User: The target is TsaE, a tRNA threonylcarbamoyladenosine biosynthesis protein from a Thiotrichales bacterium, and the binder is a nanobody.

Target sequence: MQQLGATLALAIPKDKVTVIFLHGDLGAGKTTLVQGFIKALGYTGNVTSPTYNLVTEYPSLTPAVYHFDLYRLNSPEELEFMGIRDYFVSSSISLLEWPENGRGCLPVADIEITIAIQDISRVVNIKQL

Starting nanobody: QVQLVESGGGLVQAGDSLRLACAASGITISTYFMGWFRQAPGKEREYIARISKITGSTYYADSVKGRYTISRDNAKNTAYLQMNSLKPEDTANYYCAAQRTLGLYKDLEYIDYWGQGTQVTVSS

Computed backbone of the complex, before any changes:
């Protein structure tokens, strides 16, 4: 899963806003994919899900990377009031776990990734829009 | 130690203006989303204004839109709330807030720092 994240990171354009939706059940490997992605861009710290803060920022990366976890979001309207749109106005890469919880208040994804558990392995579907 | 200190509250008449200030120490406000909340007696704390750290874009609740202006002066490390055309319904304790990252307005846990509040009373 980390290697897939790393491969994806090297394929993403660096000069525009890229929005990536990550779909999958709890424990499917979404955060592990994000770890590989962020580390491949040169980040050397710990990469964990932003369960309490909604978003973790990696502004030292070029372009800046934002990792969202919307698992705890109560309603999509909360995103508008807290200023989520500011994250999509300049060159950046956003990785959103549980994007279905923000329906109606998120930009259109450029890439959607679905991770499904199948026995002891994962099936990953990547859709570029 | 982080401290947010509000000032500029008081008793005014309907139609008057007030400017609240929130002086910060222990943080650099340019790296935070700065916001104002208010709480009227017997009501829940209401999120009324925010200025973003990335673009400086502003948000206002419908109850104050067009009458209130949030701003900041990074050199003075101070946020402001200009309140115009005040109404008796604006009577509340007003709180400055700072949050490092995006959070949920219903879940006040995402506010990293709160001021102690300043009272605004608008008489008819």
């Amino acid at each position: 899963m980390q290697q897939l994240g790393a491969t994806l990171a090297l394929a993403i354009p660096k000069d525009k806003v890229t929005v990536i939706f990550l779909h999958g059940d709890l424990g499917a490997g979404k955060t592990t994919l994000v770890q590989g992605f962020i580390k491949a861009l040169g980040y050397t710290g710990n990469v964990t899900s932003p369960t309490y803060n909604l978003v973790t920022e990696y502004p030292s990366l070029t372009p800046a990377v934002y990792h969202f976890d919307l698992y705890r979001l109560n309603s999509p309207e909360e995103l508008e009031f807290m200023g989520i749109r500011d994250y999509f106005v300049s060159s950046s890469i956003s990785l959103l776990e549980w994007p279905e919880n923000g329906r109606g208040c998120l930009p259109v994804a450029d890439i959607e990734i679905t991770i499904a558990i199948q026995d002891i392995s994962r099936v990953v579907n990547i859709k570029q829009l | 130690q982080v401290q947010l200190v509000e000032s500029g509250g008081g008793l005014v008449q309907a139609g008057d203006s007030l400017r609240l200030a929130c002086a910060a120490s222990g943080i650099t406000i340019s790296t935070y989303f700065m916001g104002w909340f208010r709480q009227a007696p017997g009501k829940e704390r209401e999120y009324i204004a925010r200025i973003s750290k990335i673009t400086g874009s502003t948000y206002y609740a419908d109850s104050v839109k067009g009458r209130y202006t949030i701003s900041r002066d990074n050199a003075k490390n101070t946020a402001y709330l200009q309140m115009n055309s005040l109404k008796p319904e604006d009577t509340a304790n007003y709180y400055c807030a700072a949050q490092r990252t995006l959070g949920l307005y219903k879940d006040l846990e995402y506010i990293d720092y709160w001021g102690q509040g300043t009272q605004v009373t608008v008489s008819s």

How does this design sit on the target?

Model: It has no reliably predicted position. All structures and binding outcomes here come from computation, not measurement. Nanobody numbering runs sequentially along the chain.

User: What does L104N, in the binder's CDR3, do?

Model: Predicted binding is essentially unchanged, so the swap is dropped. The polar asparagine only grazes the target, around L54, R72 and E78.

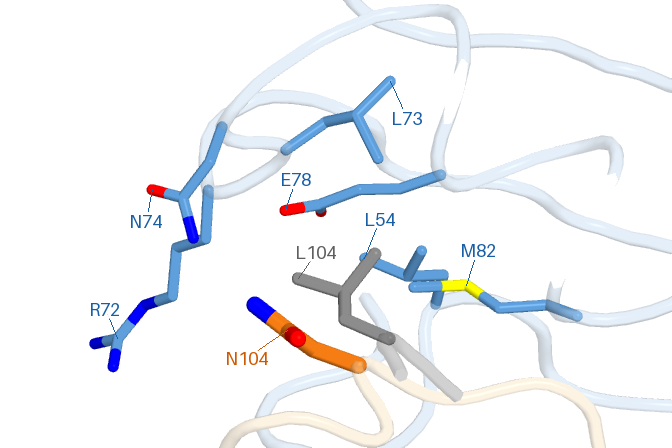
L104N, with the old side chain gray, the new one orange, and target residues including L54, R72 and E78 blue. These views use one predicted model apiece and draw its polar contacts as dashes; a bond that most other predictions lack is treated as absent in the text.

User: And Y105W/K106D/Y110F, also in CDR3?

Model: This mutant leaves predicted binding about level and is not kept. Altering two aromatics and reversing a charge still gives no settled pose.

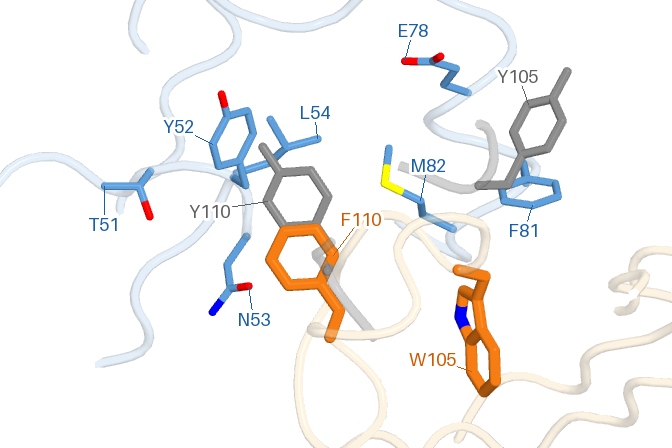
Y105W and Y110F with target residues including Y52, F81 and M82.

User: What about Y105R?

Model: Predicted binding is much stronger, and this becomes the parent sequence. The nanobody now takes a definite position, with R105 against target F81. A long, positive side chain plausibly suits this helix, where an aromatic ring lies near the acidic E78 and E80.

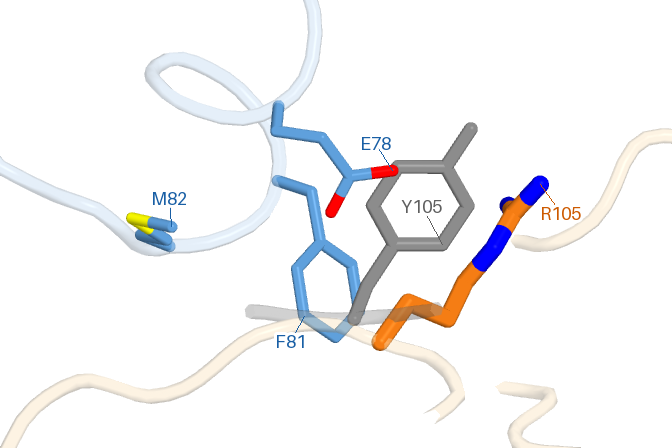
Y105R with target E78, F81 and M82.

User: How does G56Y in CDR2 fare?

Model: It makes little difference to predicted binding and is left out. Tyrosine, like glycine, only brushes target D86. Elsewhere, binder R105 gains a salt bridge to target E78, while binder T55 loses its packing on target V89.

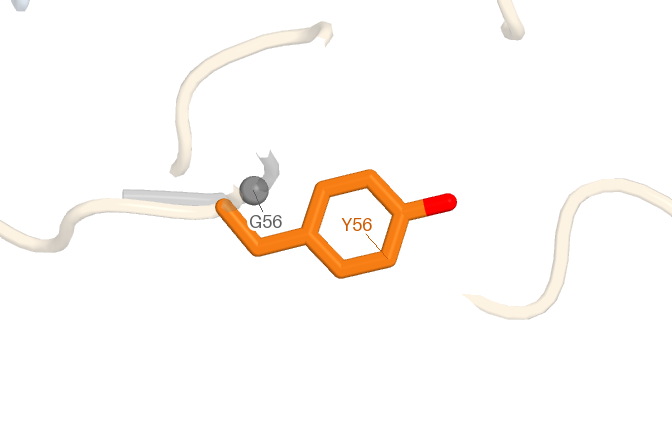
G56Y, with no target residue near enough to draw.

User: And R50S, in the same loop?

Model: Predicted binding is weaker, so R50 stays. Arginine hydrogen-bonds to the backbone of target F81 and rests on M82, whereas serine hardly reaches F81, suggesting that length matters. Binder L102 also loses target F68, and binder D107 loses its salt bridge to target R72.

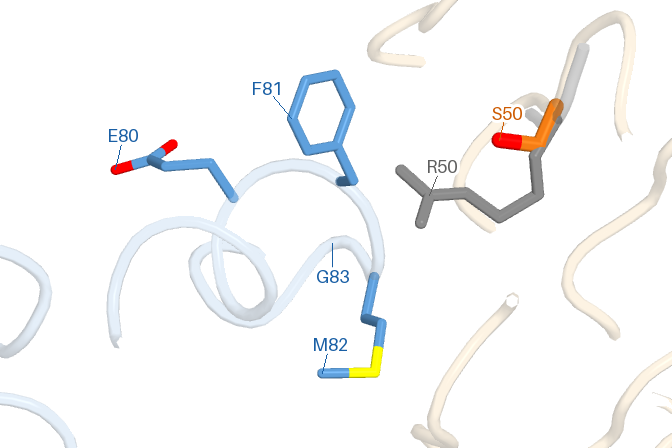
R50S with target E80, F81, M82 and G83.

User: What happens with L102Y in CDR3?

Model: Predicted binding becomes far weaker, and the parent sequence stands. Leucine nestles among target L54, V55, F68, M82, I84 and Y87; with tyrosine, no dependable pose remains. This hydrophobic pocket probably cannot accommodate a large ring with a polar tip.

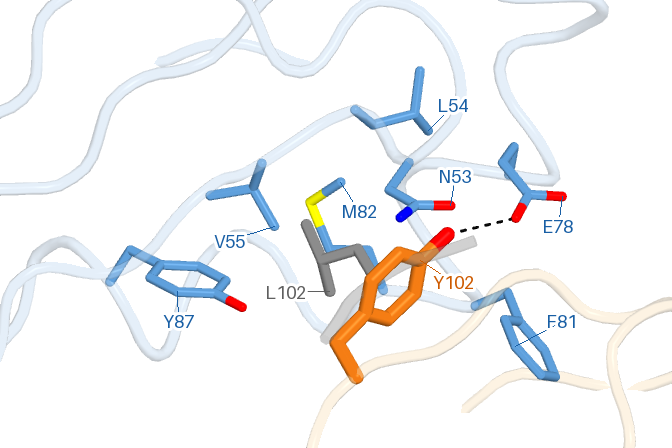
L102Y with target residues including L54, V55, M82 and Y87.

User: And G103S/L104F/R105D, just along the loop?

Model: The mutant is predicted to bind much more weakly and is discarded. In the parent sequence, G103 skims the surface, L104 lies on target L54 and L73, and R105 on target F81. The mutant's placement is uncertain. Aspartate near target E78 could be repelled, but the three swaps cannot be separated.

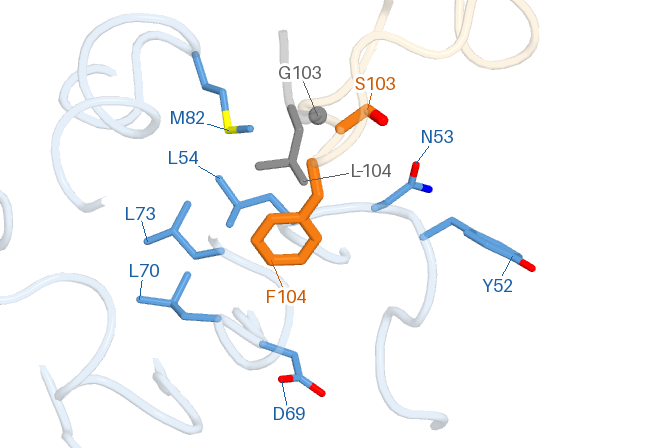
G103S and L104F with target residues including L54, L73 and M82.

User: What does Y59R in CDR2 do?

Model: It gives stronger predicted binding and joins the parent sequence. Tyrosine touches target F81; arginine keeps that contact and also reaches E80, whose negative charge likely suits it. Binder F33 gains packing on target D86, and binder R50 on target F81. Binder L102 loses target F68 but gains a backbone-to-backbone hydrogen bond with target L54.

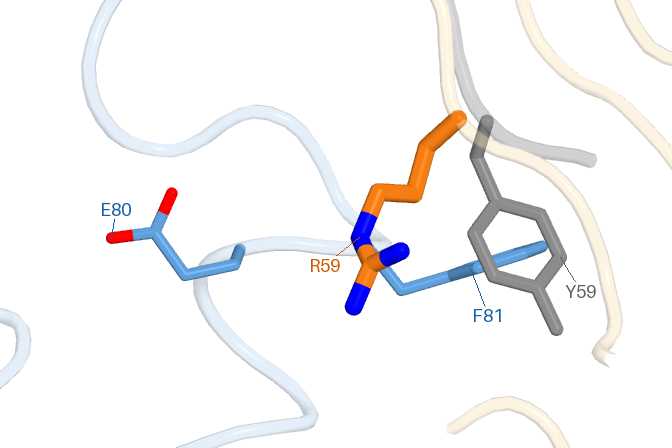
Y59R with target E80 and F81.

User: How about L102I?

Model: Predicted binding is much weaker, so leucine stays. Isoleucine keeps target M82 but loses V55, I84, Y87 and the backbone bond to L54. Binder E109 also leaves target Y52. Branching next to the backbone may fit poorly in the loop as it stands.

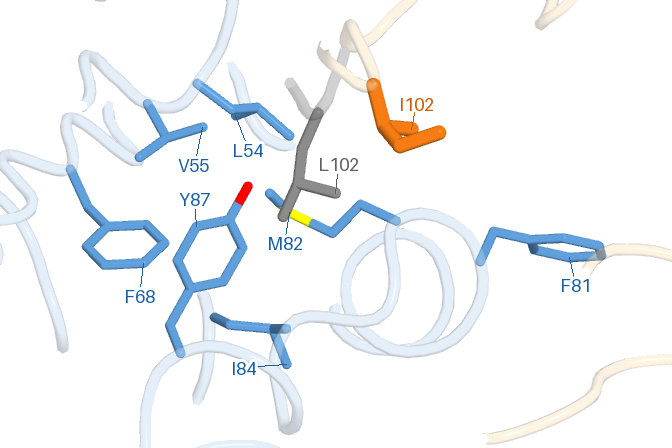
L102I with target residues including L54, V55, M82, I84 and Y87.

User: And F33W/R50G/L104S, one swap in each CDR?

Model: Far weaker binding is predicted, and none is retained. In the parent sequence, F33 covers target G83, D86 and Y87, R50 bonds to the backbone of target E80 and F81, and L104 meets target L54, R72 and L73. The mutant has no clear pose. Losing arginine echoes R50S, though any of the three could contribute.

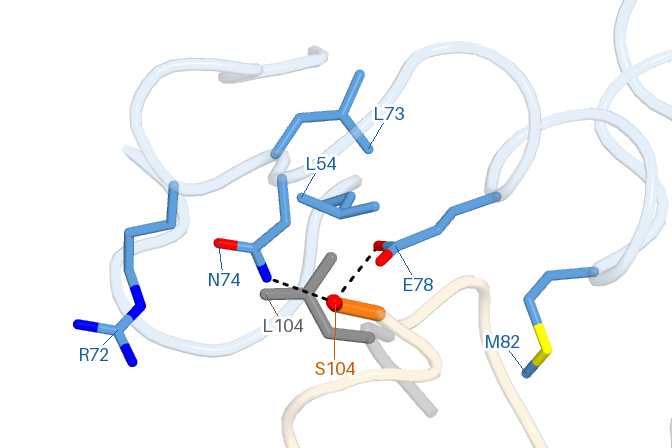
L104S with target residues including L54, R72 and L73.

User: What about I54K in CDR2?

Model: Predicted binding holds about steady, and the swap is set aside. Lysine preserves isoleucine's packing and backbone hydrogen bond with target D86. It adds a hydrogen bond to target Y66, without evident benefit.

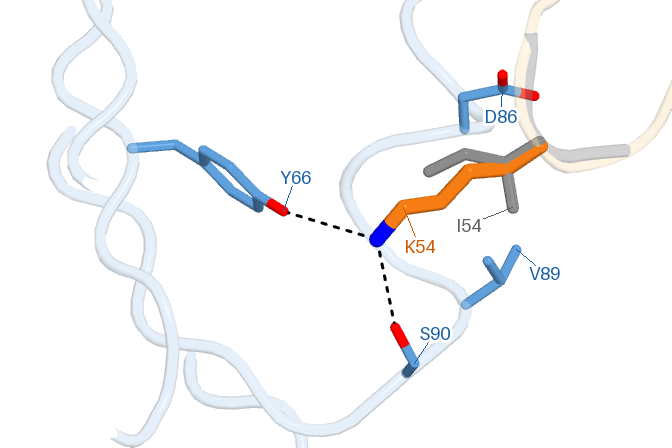
I54K with target Y66, D86, V89 and S90.

User: And I54K/T101N/L102I, spanning CDR2 and CDR3?

Model: Together they make predicted binding stronger, giving a new parent sequence. K54 keeps target D86, adds packing on V89 and hydrogen-bonds to S90. Where T101 bonds to target N53, N101 bonds to E57 and Y87 and rests on V55. I102 now meets target L54, M82, I84 and Y87. Binder R100 gains a salt bridge to target E57 and binder R105 reaches target M82, while binder T55 loses packing on target D86.

Since I54K alone is neutral and L102I alone is damaging, N101 may reseat the loop so that isoleucine fits, but T101N is never tested by itself.

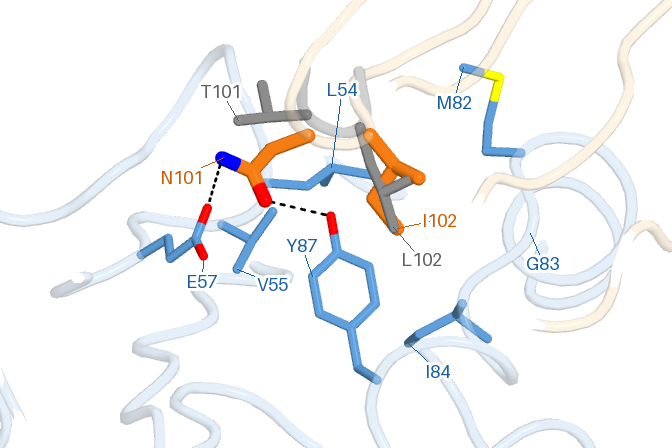
T101N and L102I with target residues including V55, E57, I84 and Y87.

User: What does S52A in CDR2 do?

Model: Predicted binding turns much weaker, so serine stays. Its hydroxyl hydrogen-bonds to target D86, which alanine's side chain cannot do, and the pose becomes unreliable. A small polar group seems to matter beside this aspartate.

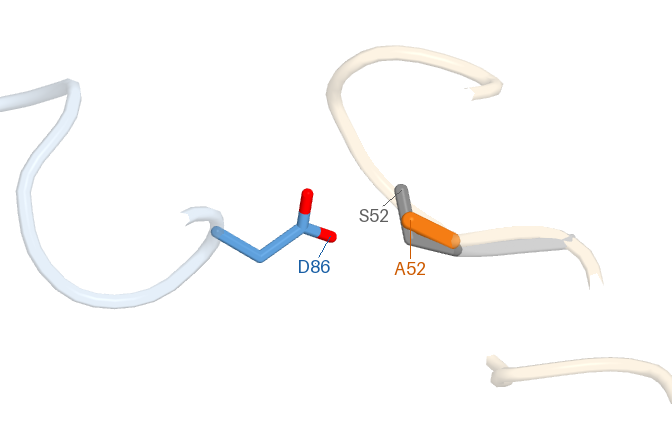
S52A, laid onto the earlier design's pose, with target D86.

User: And S57D/Q99H/Y110F, across CDR2 and CDR3?

Model: Stronger binding is predicted, and all three enter the parent sequence. Position 57 has no lasting target contact either way, and H99, like glutamine, only grazes target M82. Y110 lies on target N53, whereas F110 lies on M82, plausibly a better partner for a nonpolar ring, though no swap can take sole credit. Binder T55 regains packing on target D86. Binder S52 loses its hydrogen bond there, so that bond may not fully explain the S52A result.

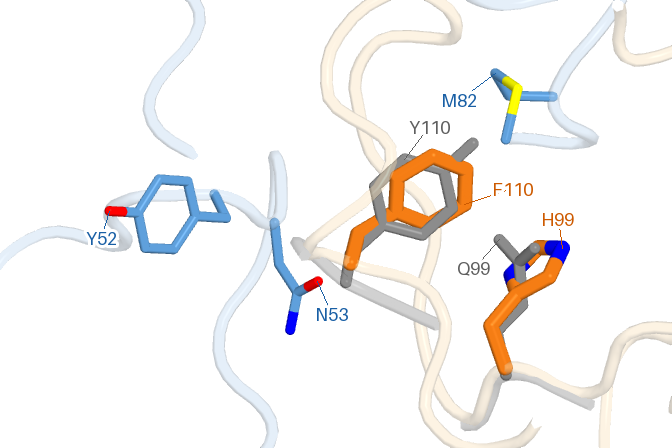
Q99H and Y110F with target Y52, N53 and M82.

User: How does F33I/G103L/F110I, in CDR1 and CDR3, compare?

Model: Its predicted binding is far weaker, and it is not adopted. It removes the rings resting on target G83, D86 and Y87 and on M82, and adds bulk where glycine skims target L54. No convincing pose survives. Lost packing or crowding could each be responsible.

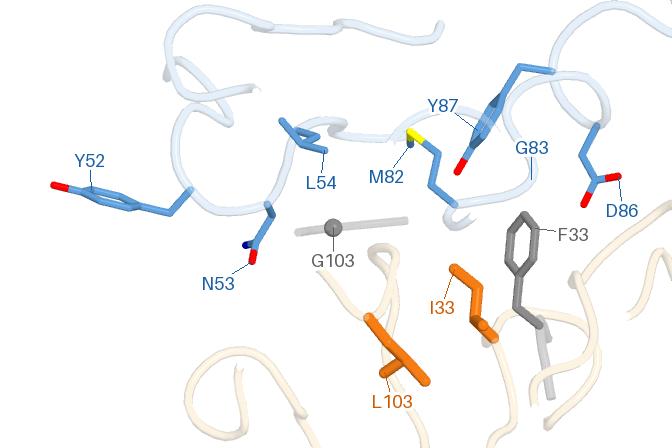
F33I and G103L with target residues including L54, M82, D86 and Y87.

User: And E109G in CDR3?

Model: Predicted binding barely moves, and the parent sequence is unchanged. Glutamate lies against target Y52 while glycine scarcely reaches it, so that contact appears dispensable.

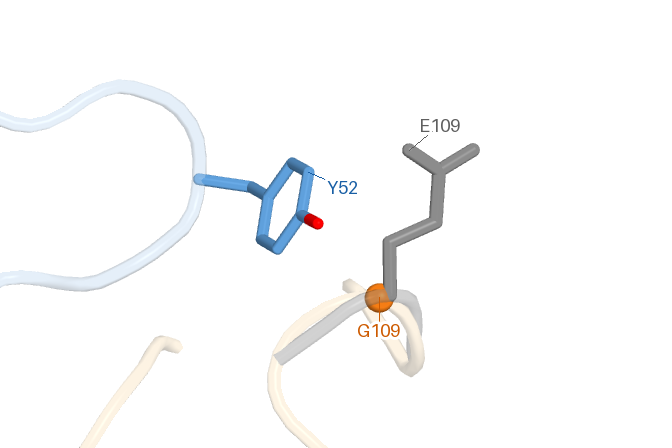
E109G with target Y52.

User: Which design comes out best?

Model: The one carrying I54K/S57D/Y59R/Q99H/T101N/L102I/Y105R/Y110F. It has a confidently modelled interface and much stronger predicted binding than the start.

Its sequence: QVQLVESGGGLVQAGDSLRLACAASGITISTYFMGWFRQAPGKEREYIARISKKTGDTRYADSVKGRYTISRDNAKNTAYLQMNSLKPEDTANYYCAAHRNIGLRKDLEFIDYWGQGTQVTVSS

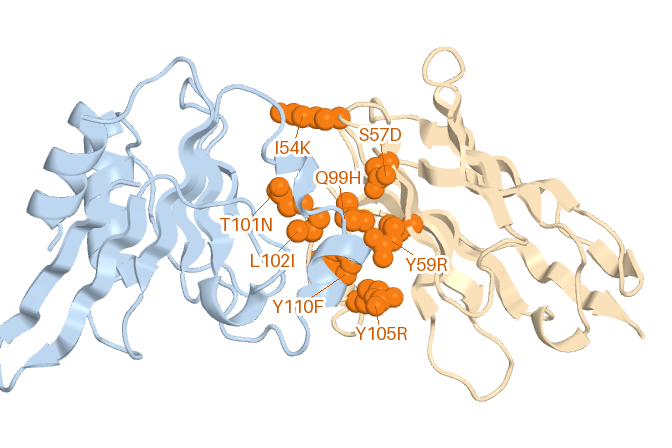
The whole final complex, with the target pale blue, the binder pale orange and side chains that differ from the start as orange spheres.

User: What does this target want from a binder?

Model: The predictions favor a hydrophobic center with charged and polar edges. At the center, binder position 102 needs an aliphatic side chain against target L54, M82, I84 and Y87: leucine, or isoleucine when accompanied by N101 and K54. Binder F33, L104, F110 and framework Y47 supply surrounding packing, though their individual importance is unresolved.

Along the target's E78–M82 helix, arginines are favored. In the best design, binder R105 and R59 form salt bridges with target E78 and E80, and binder R50 bonds to the target backbone. Binder R100 pairs with target E57, while binder S52, K54 and T55 gather around target D86.

The predictions argue against tyrosine at binder position 102, shortening R50 and removing the S52 hydroxyl. Bulk at 103, acid at 105 and replacing F33 are suspect, but appear only in combined swaps. The swaps tried at binder positions 56 and 109 matter little.